# A helical minibinder against YifE

A tryptophan, flanked in its helix by leucines and a valine, marked the site on YifE, a UPF0438 protein from Gallaecimonas. Arginines bordered this nonpolar strip, and a loop bearing an aspartate lay near one end. All structures and binding effects described here were computed, and none of the binders was made or assayed.

Target sequence: MQTSFVSSKRFFDQKHFPHGFARSGDFTRSEANLLEAHGQSLQALASGLLSPATAEEHQFLETCQGTRQPASALEKVWAKYQRILDNRKRVLTLCDDWASLRNAKARYDEPDDSSED

Starting binder, 76 residues: GKSKKELRKEIEKLIKKLKKQAQKYIGRSPEFAEFLENLNAMQEIYEENKDDKEILEMILESLKEGDDLLKELIAQ

A model of the two together, with the target as the first chain:
Amino acid sequence: MQTSFVSSKRFFDQKHFPHGFARSGDFTRSEANLLEAHGQSLQALASGLLSPATAEEHQFLETCQGTRQPASALEKVWAKYQRILDNRKRVLTLCDDWASLRNAKARYDEPDDSSED
Amino acid sequence: GKSKKELRKEIEKLIKKLKKQAQKYIGRSPEFAEFLENLNAMQEIYEENKDDKEILEMILESLKEGDDLLKELIAQ
């Protein structure tokens, strides 16, 4: 059995979890430990930077692509992490969309040859 | 801070208020329809994430900013 999900460094996400995964209130200690230990390799596989080398890694990629439901603890915690990031991004996008309603006239009503900025 | 129960109550109250206000002005300009579409999307995220306190806090803050924005749009 070859080793799957090998990471050379602990995984952190300072942008979205500045106090760490365990202190966020979103993850159990066990879930946080899995992300810290394996998140580097999970991210590299999911982004295409690293090609899968084991059956477990191929199965993980299927969950990322939506063709397979997460089954292992590692697959479940990664899916949970991505869902949280996606939902937070959706909220921020909606906030940006609201802010742009204030400025809609200025952005759509450009003169012919002149730029006001 | 506020409990999840308190956050849910405030969020639901604001969503109901903002929907009613935006619908009153929907024929006046396209910004009100866009506001309502974004509000509906925010409500969907809320319904999916009632147990995520950080998302609830983000949604509530966004709704408060939306309330201010809607008042500005109405005043134009």

The binder's second and third helices lay along the strip. Each design carried one edit to the binder and was compared with the reference, the best design up to that point.

## Design 1: p.Tyr44 in place of Glu44 (p.Glu44Tyr)

With p.Glu44Tyr, the binder was predicted to bind worse. Its Glu44, in helix 2, had only grazed target Arg90, and the variant could not be placed with confidence. The acid may have complemented this basic border, but so faint a contact offered little explanation.

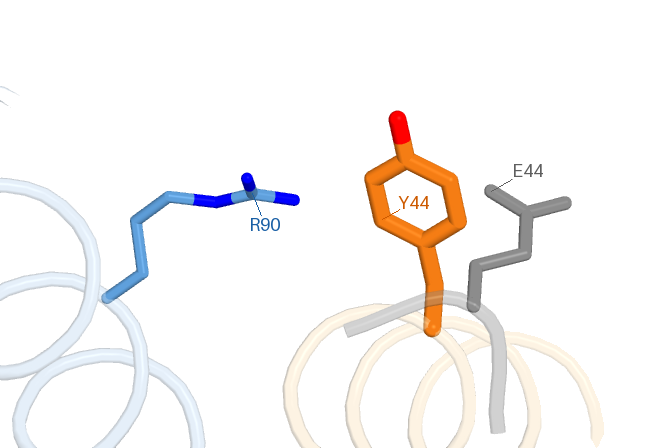
The p.Glu44Tyr edit near target Arg90, with the old side chain gray, the new one orange and target residues blue. Each close-up shows one of several predicted models, with close polar atoms joined by dashes; the text follows the consensus of the predictions, so the two can differ.

## Design 2: p.Leu73Val

The p.Leu73Val variant was predicted to bind far worse. Binder Leu73, in helix 3, had scarcely reached target Leu101, and the variant's placement was uncertain. Valine is shorter and less suited to helices, though the contacts did not account for so large a loss.

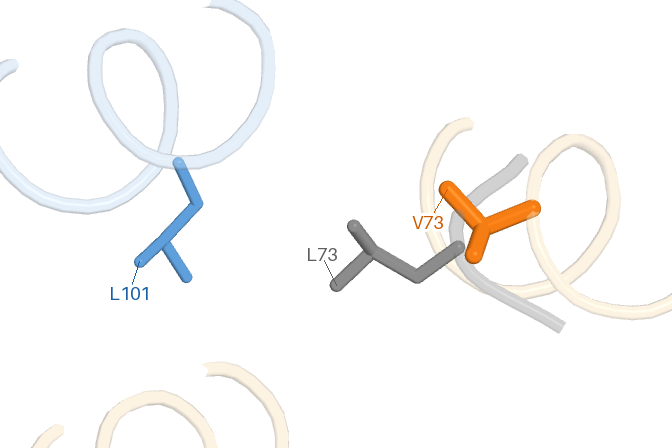
The p.Leu73Val variant laid onto the earlier design's pose, beside target Leu101.

## Design 3: p.Glu72Asn

After p.Glu72Asn, predicted binding was worse. Binder Glu72, in helix 3, had rested against target Arg102 and formed a salt bridge with it. No reliable pose emerged for asparagine, which may have been too short to engage the arginine.

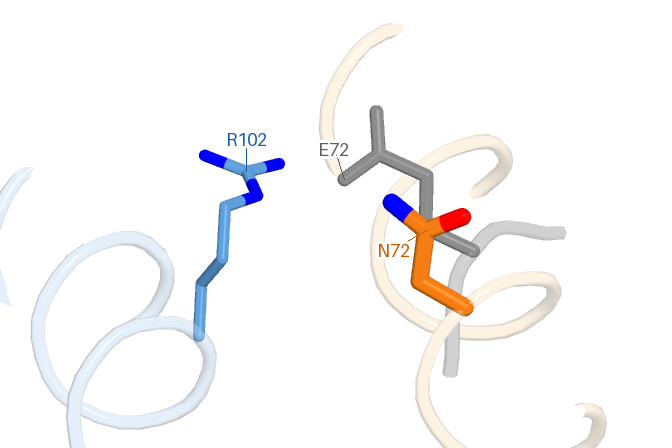
The p.Glu72Asn edit beside target Arg102.

## Design 4: p.Glu31Leu

The p.Glu31Leu edit left predicted binding about the same. This helix 2 position exchanged contact with target Leu101 for Ala104 and Lys105. Binder Ser62 gained hydrogen bonds to target Trp98, while binder Asn38 and Glu72 lost packing on target Leu94 and Arg102, respectively. Gains and losses apparently balanced.

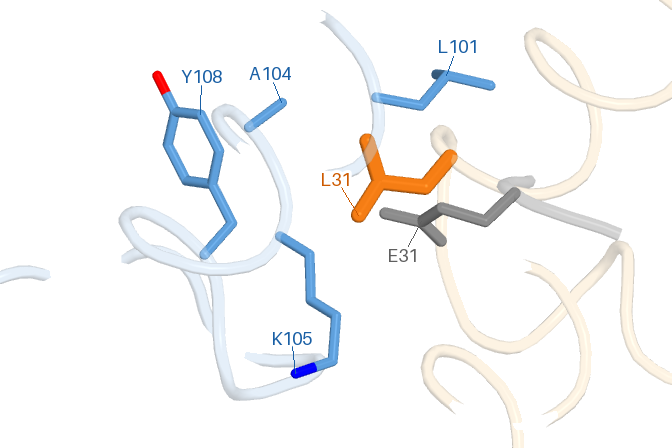
The p.Glu31Leu edit with target Leu101, Ala104, Lys105 and Tyr108.

## Design 5: p.Asn38Arg

The design carrying p.Asn38Arg was predicted to bind worse. Binder Asn38, in helix 2, had lain against target Leu94 and Trp98. A long, charged side chain probably suited this nonpolar patch poorly, although the resulting pose was too doubtful to confirm that.

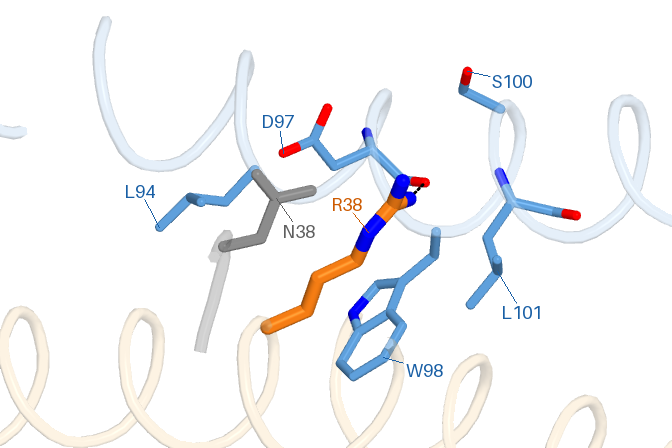
The p.Asn38Arg edit with target Leu94, Asp97, Trp98 and Leu101.

## Design 6: p.Glu72Trp

For p.Glu72Trp, predicted binding hardly changed. The binder gave up its salt bridge to target Arg102, but the indole lay against that arginine, Lys105 and Ala106. Broader packing seemed to replace the charge pair, whereas the small asparagine had been ill equipped to supply either.

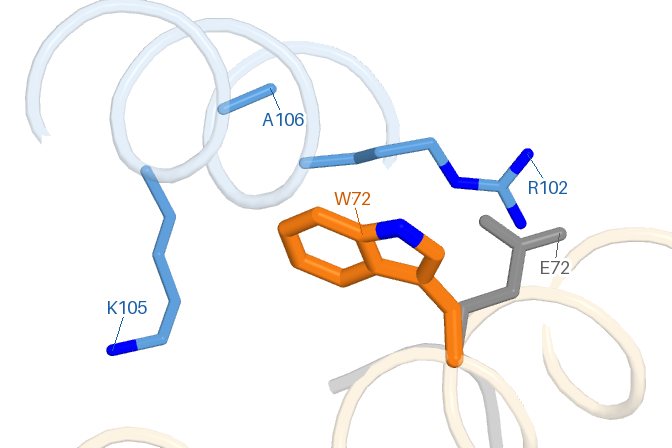
The p.Glu72Trp edit with target Arg102, Lys105 and Ala106.

## Design 7: p.Glu54Tyr

The p.Glu54Tyr variant was predicted to bind about as well as the reference. Binder Glu54, early in helix 3, had formed a salt bridge with target Arg88 while sitting near the like charge of target Asp26. Tyrosine retained packing on Arg88 but removed both attraction and repulsion, which perhaps cancelled.

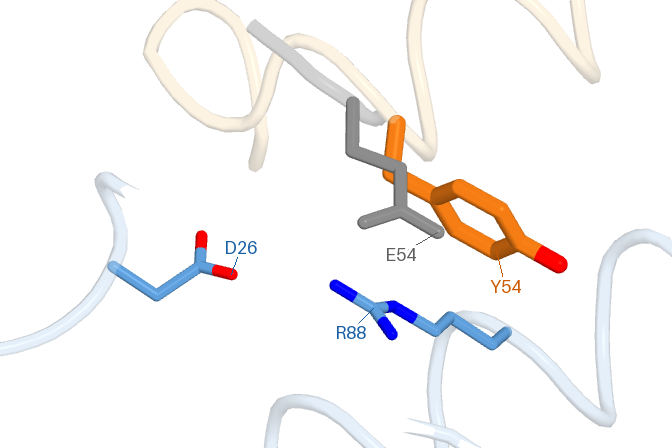
The p.Glu54Tyr edit with target Asp26 and Arg88.

## Design 8: p.Asn38Ile

With p.Asn38Ile, the binder was predicted to bind better. Isoleucine kept the contacts with target Leu94 and Trp98 and added Asp97, while binder Glu54 no longer lay close to target Asp26. A hydrocarbon side chain plausibly matched the patch better than an amide or arginine's charge. This design became the reference.

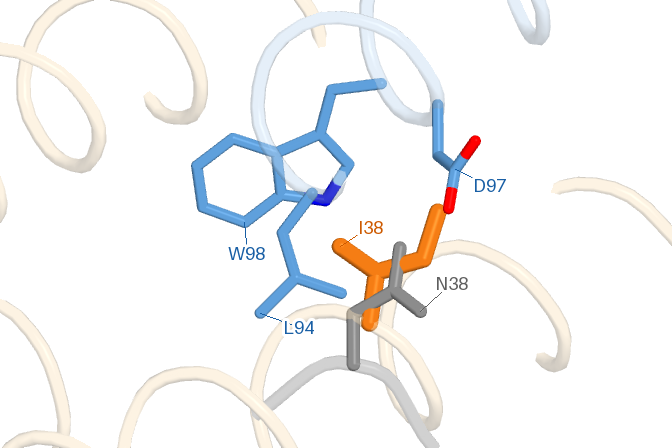
The p.Asn38Ile edit with target Leu94, Asp97 and Trp98.

## Design 9: p.Asp52Pro

Adding p.Asp52Pro gave better predicted binding. In the reference, binder Asp52, in the loop between helices 2 and 3, had paired with target Arg88 but lain near target Asp26. Proline instead rested on target Ile84, as did binder Ile55, and binder Lys53 and Glu54 gained backbone hydrogen bonds to Asp26.

Removing the acid probably let the two loops settle together, outweighing the lost salt bridge and the contacts shed by binder Glu31. The new reference carried Ile38 and Pro52.

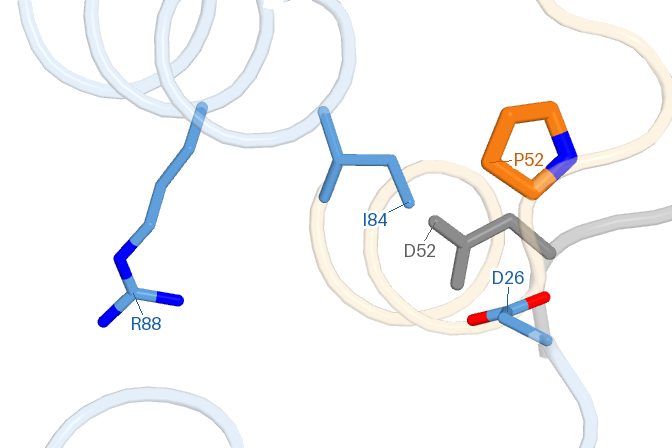
The p.Asp52Pro edit with target Asp26, Ile84 and Arg88.

## Design 10: p.Ile45Glu

The p.Ile45Glu variant was predicted to bind worse. Like isoleucine, the new helix 2 glutamate touched target Arg90 and Val91, and it also formed a salt bridge with Arg90. However, binder Glu48 lost its own bridge to that arginine, and binder Glu54 its backbone bond to target Asp26. The edit seemingly just relocated a charge pair while putting an acid against valine.

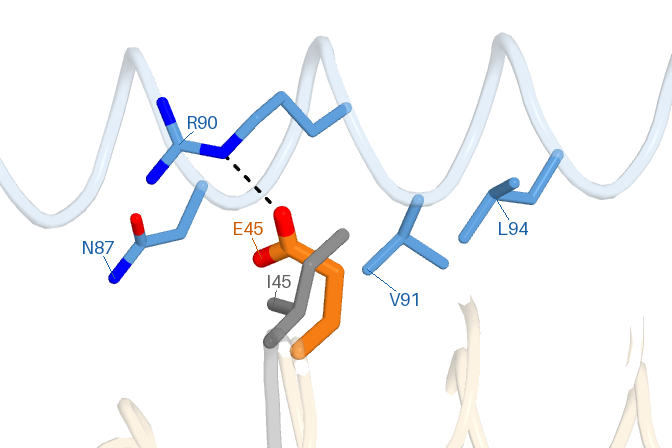
The p.Ile45Glu edit with target Asn87, Arg90, Val91 and Leu94.

## Design 11: p.Ile38Asn

On reversion by p.Ile38Asn, predicted binding was far worse. Asparagine still met target Leu94 and Trp98 but missed Asp97. Farther away, binder Glu54 lost its backbone bond to target Asp26, and binder Ile55 left target Ile84. Nonpolar packing at position 38 thus appeared to steady distant contacts too.

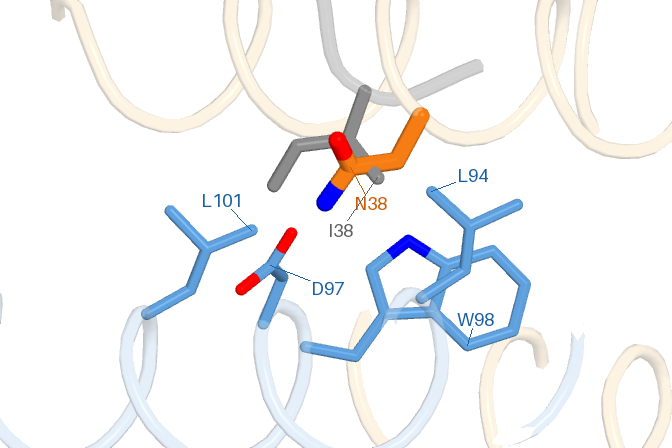
The p.Ile38Asn edit with target Leu94, Asp97, Trp98 and Leu101.

## Design 12: p.Glu54Ser

The design with p.Glu54Ser was predicted to bind far better. Serine preserved the backbone bond to target Asp26 and replaced the salt bridge with hydrogen bonds to both Asp26 and target Arg88. Binder Lys53 gained contact with target Gly25, and binder Ile38 with target Leu101.

A small hydroxyl can donate to an acid and accept from an arginine, which probably suited this spot. Tyrosine, tried on an earlier reference, had held its hydroxyl much farther out and made neither bond. Ser54 joined Ile38 and Pro52 in the reference.

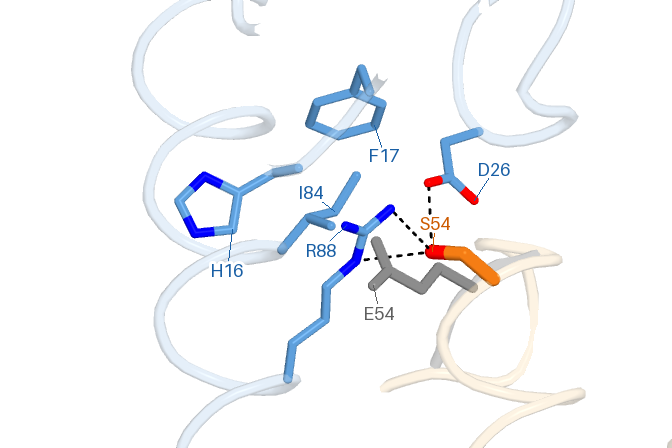
The p.Glu54Ser edit with target His16, Phe17, Asp26, Ile84 and Arg88.

## Design 13: p.Ala41Glu

After p.Ala41Glu, the binder was predicted to bind far worse. Its Ala41, in helix 2, had sat against target Leu94, whereas glutamate found no stable partner. The pose shifted, parting binder Phe35 from target Leu101, and binder Met42 and Ile45 from target Val91. Size, charge or both may have been responsible.

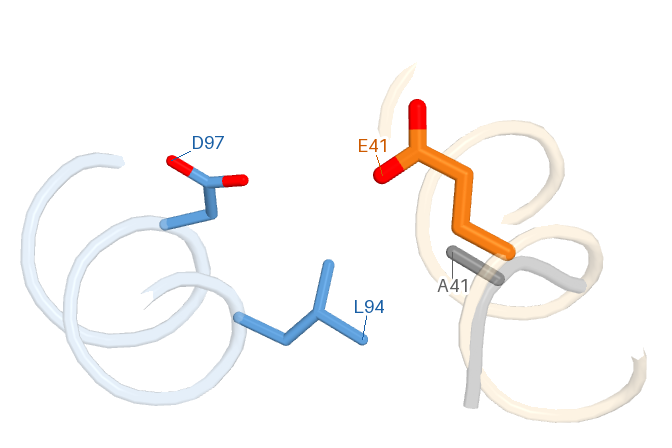
The p.Ala41Glu edit with target Leu94 and Asp97.

## Design 14: p.Glu31Pro

Predicted binding was essentially unchanged by p.Glu31Pro. Binder Glu31 had by then only brushed the target helix. Proline touched target Ala104 and binder Pro30 reached target Tyr108, while binder Ile38 lost target Leu101. As with leucine, this peripheral position seemed tolerant.

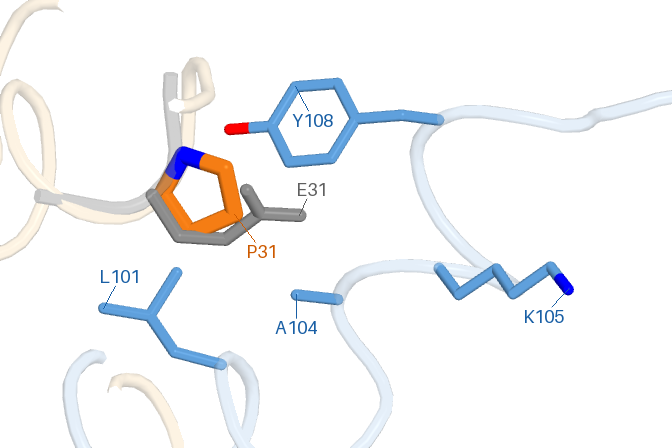
The p.Glu31Pro edit with target Leu101, Ala104, Lys105 and Tyr108.

## Design 15: p.Pro52Thr

The p.Pro52Thr variant was predicted to bind much like the reference. Threonine kept the contact with target Ile84, and binder Asn49 gained a hydrogen bond to target Arg83. This suggested that the earlier gain at position 52 owed more to an uncharged residue against Ile84 than to proline's rigidity.

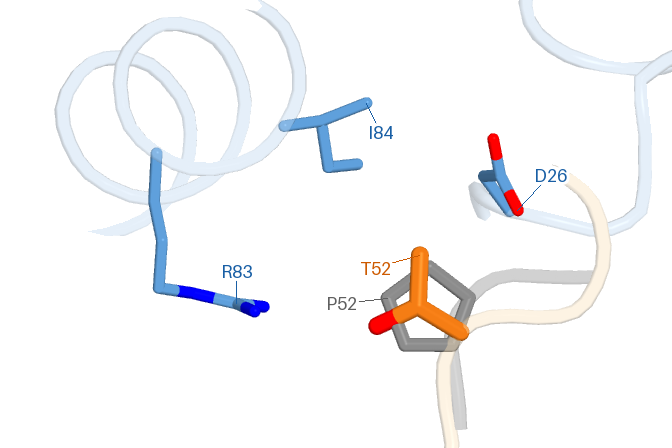
The p.Pro52Thr edit with target Asp26, Arg83 and Ile84.

## Design 16: p.Ile55Val

With p.Ile55Val, predicted binding stayed level. The shorter helix 3 side chain still met target Ile84 and also touched target Asn87. Either branched hydrocarbon evidently sufficed.

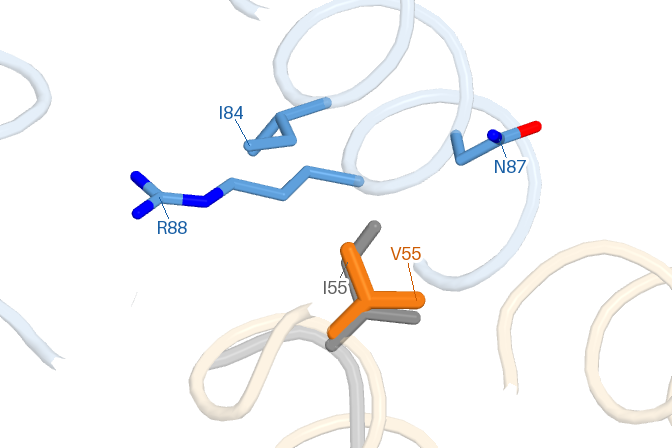
The p.Ile55Val edit with target Ile84, Asn87 and Arg88.

## Design 17: p.Glu34Phe

The p.Glu34Phe edit made no clear difference to predicted binding. Both side chains at this helix 2 position lay against target Leu101, but binder Ile38 lost that contact in the variant. The ring may merely have taken over its neighbor's packing.

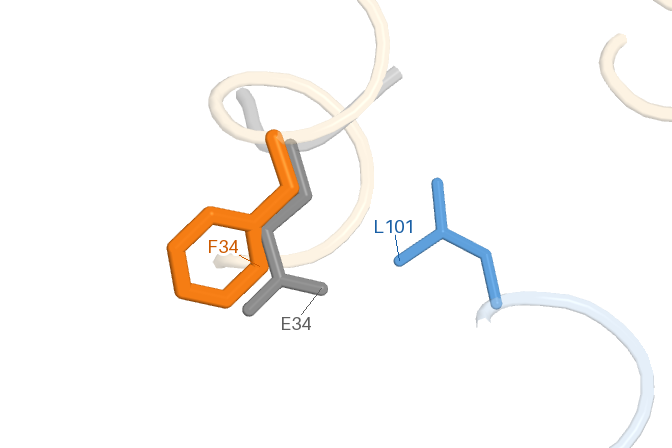
The p.Glu34Phe edit beside target Leu101.

## The best design and the site's preferences

The best design combined p.Asn38Ile, p.Asp52Pro and p.Glu54Ser. Its interface was modelled with confidence, and it was predicted to bind far better than the starting binder.

Final sequence: GKSKKELRKEIEKLIKKLKKQAQKYIGRSPEFAEFLEILNAMQEIYEENKDPKSILEMILESLKEGDDLLKELIAQ

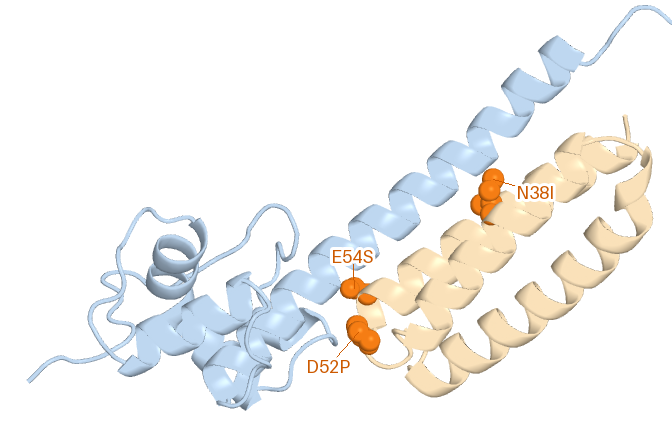
The final complex, with the target pale blue, the binder pale orange and the side chains that differ from the start as orange spheres.

The predictions favored a nonpolar face over target Val91, Leu94, Trp98 and Leu101, supplied by binder Phe35, Ile38, Leu39, Ala41, Met42, Ile45, Met58 and Leu69. Of these, position 38 preferred isoleucine, position 41 the small alanine and position 45 a hydrocarbon. Near target Asp26, Ile84 and Arg88, they favored proline or threonine at binder position 52, serine at 54 and a branched nonpolar residue at 55.

At the borders, binder Glu48 paired with target Arg90 and binder Asn49 hydrogen-bonded to target Asn87. Binder position 72 accepted glutamate or tryptophan against target Arg102, while positions 31 and 34 tolerated the changes tried.

The predictions argued against charges at binder positions 38, 41 and 45, against shortening 72 or 73, and against tyrosine at 44. They also disfavored acids beside target Asp26, even those that formed a salt bridge with Arg88.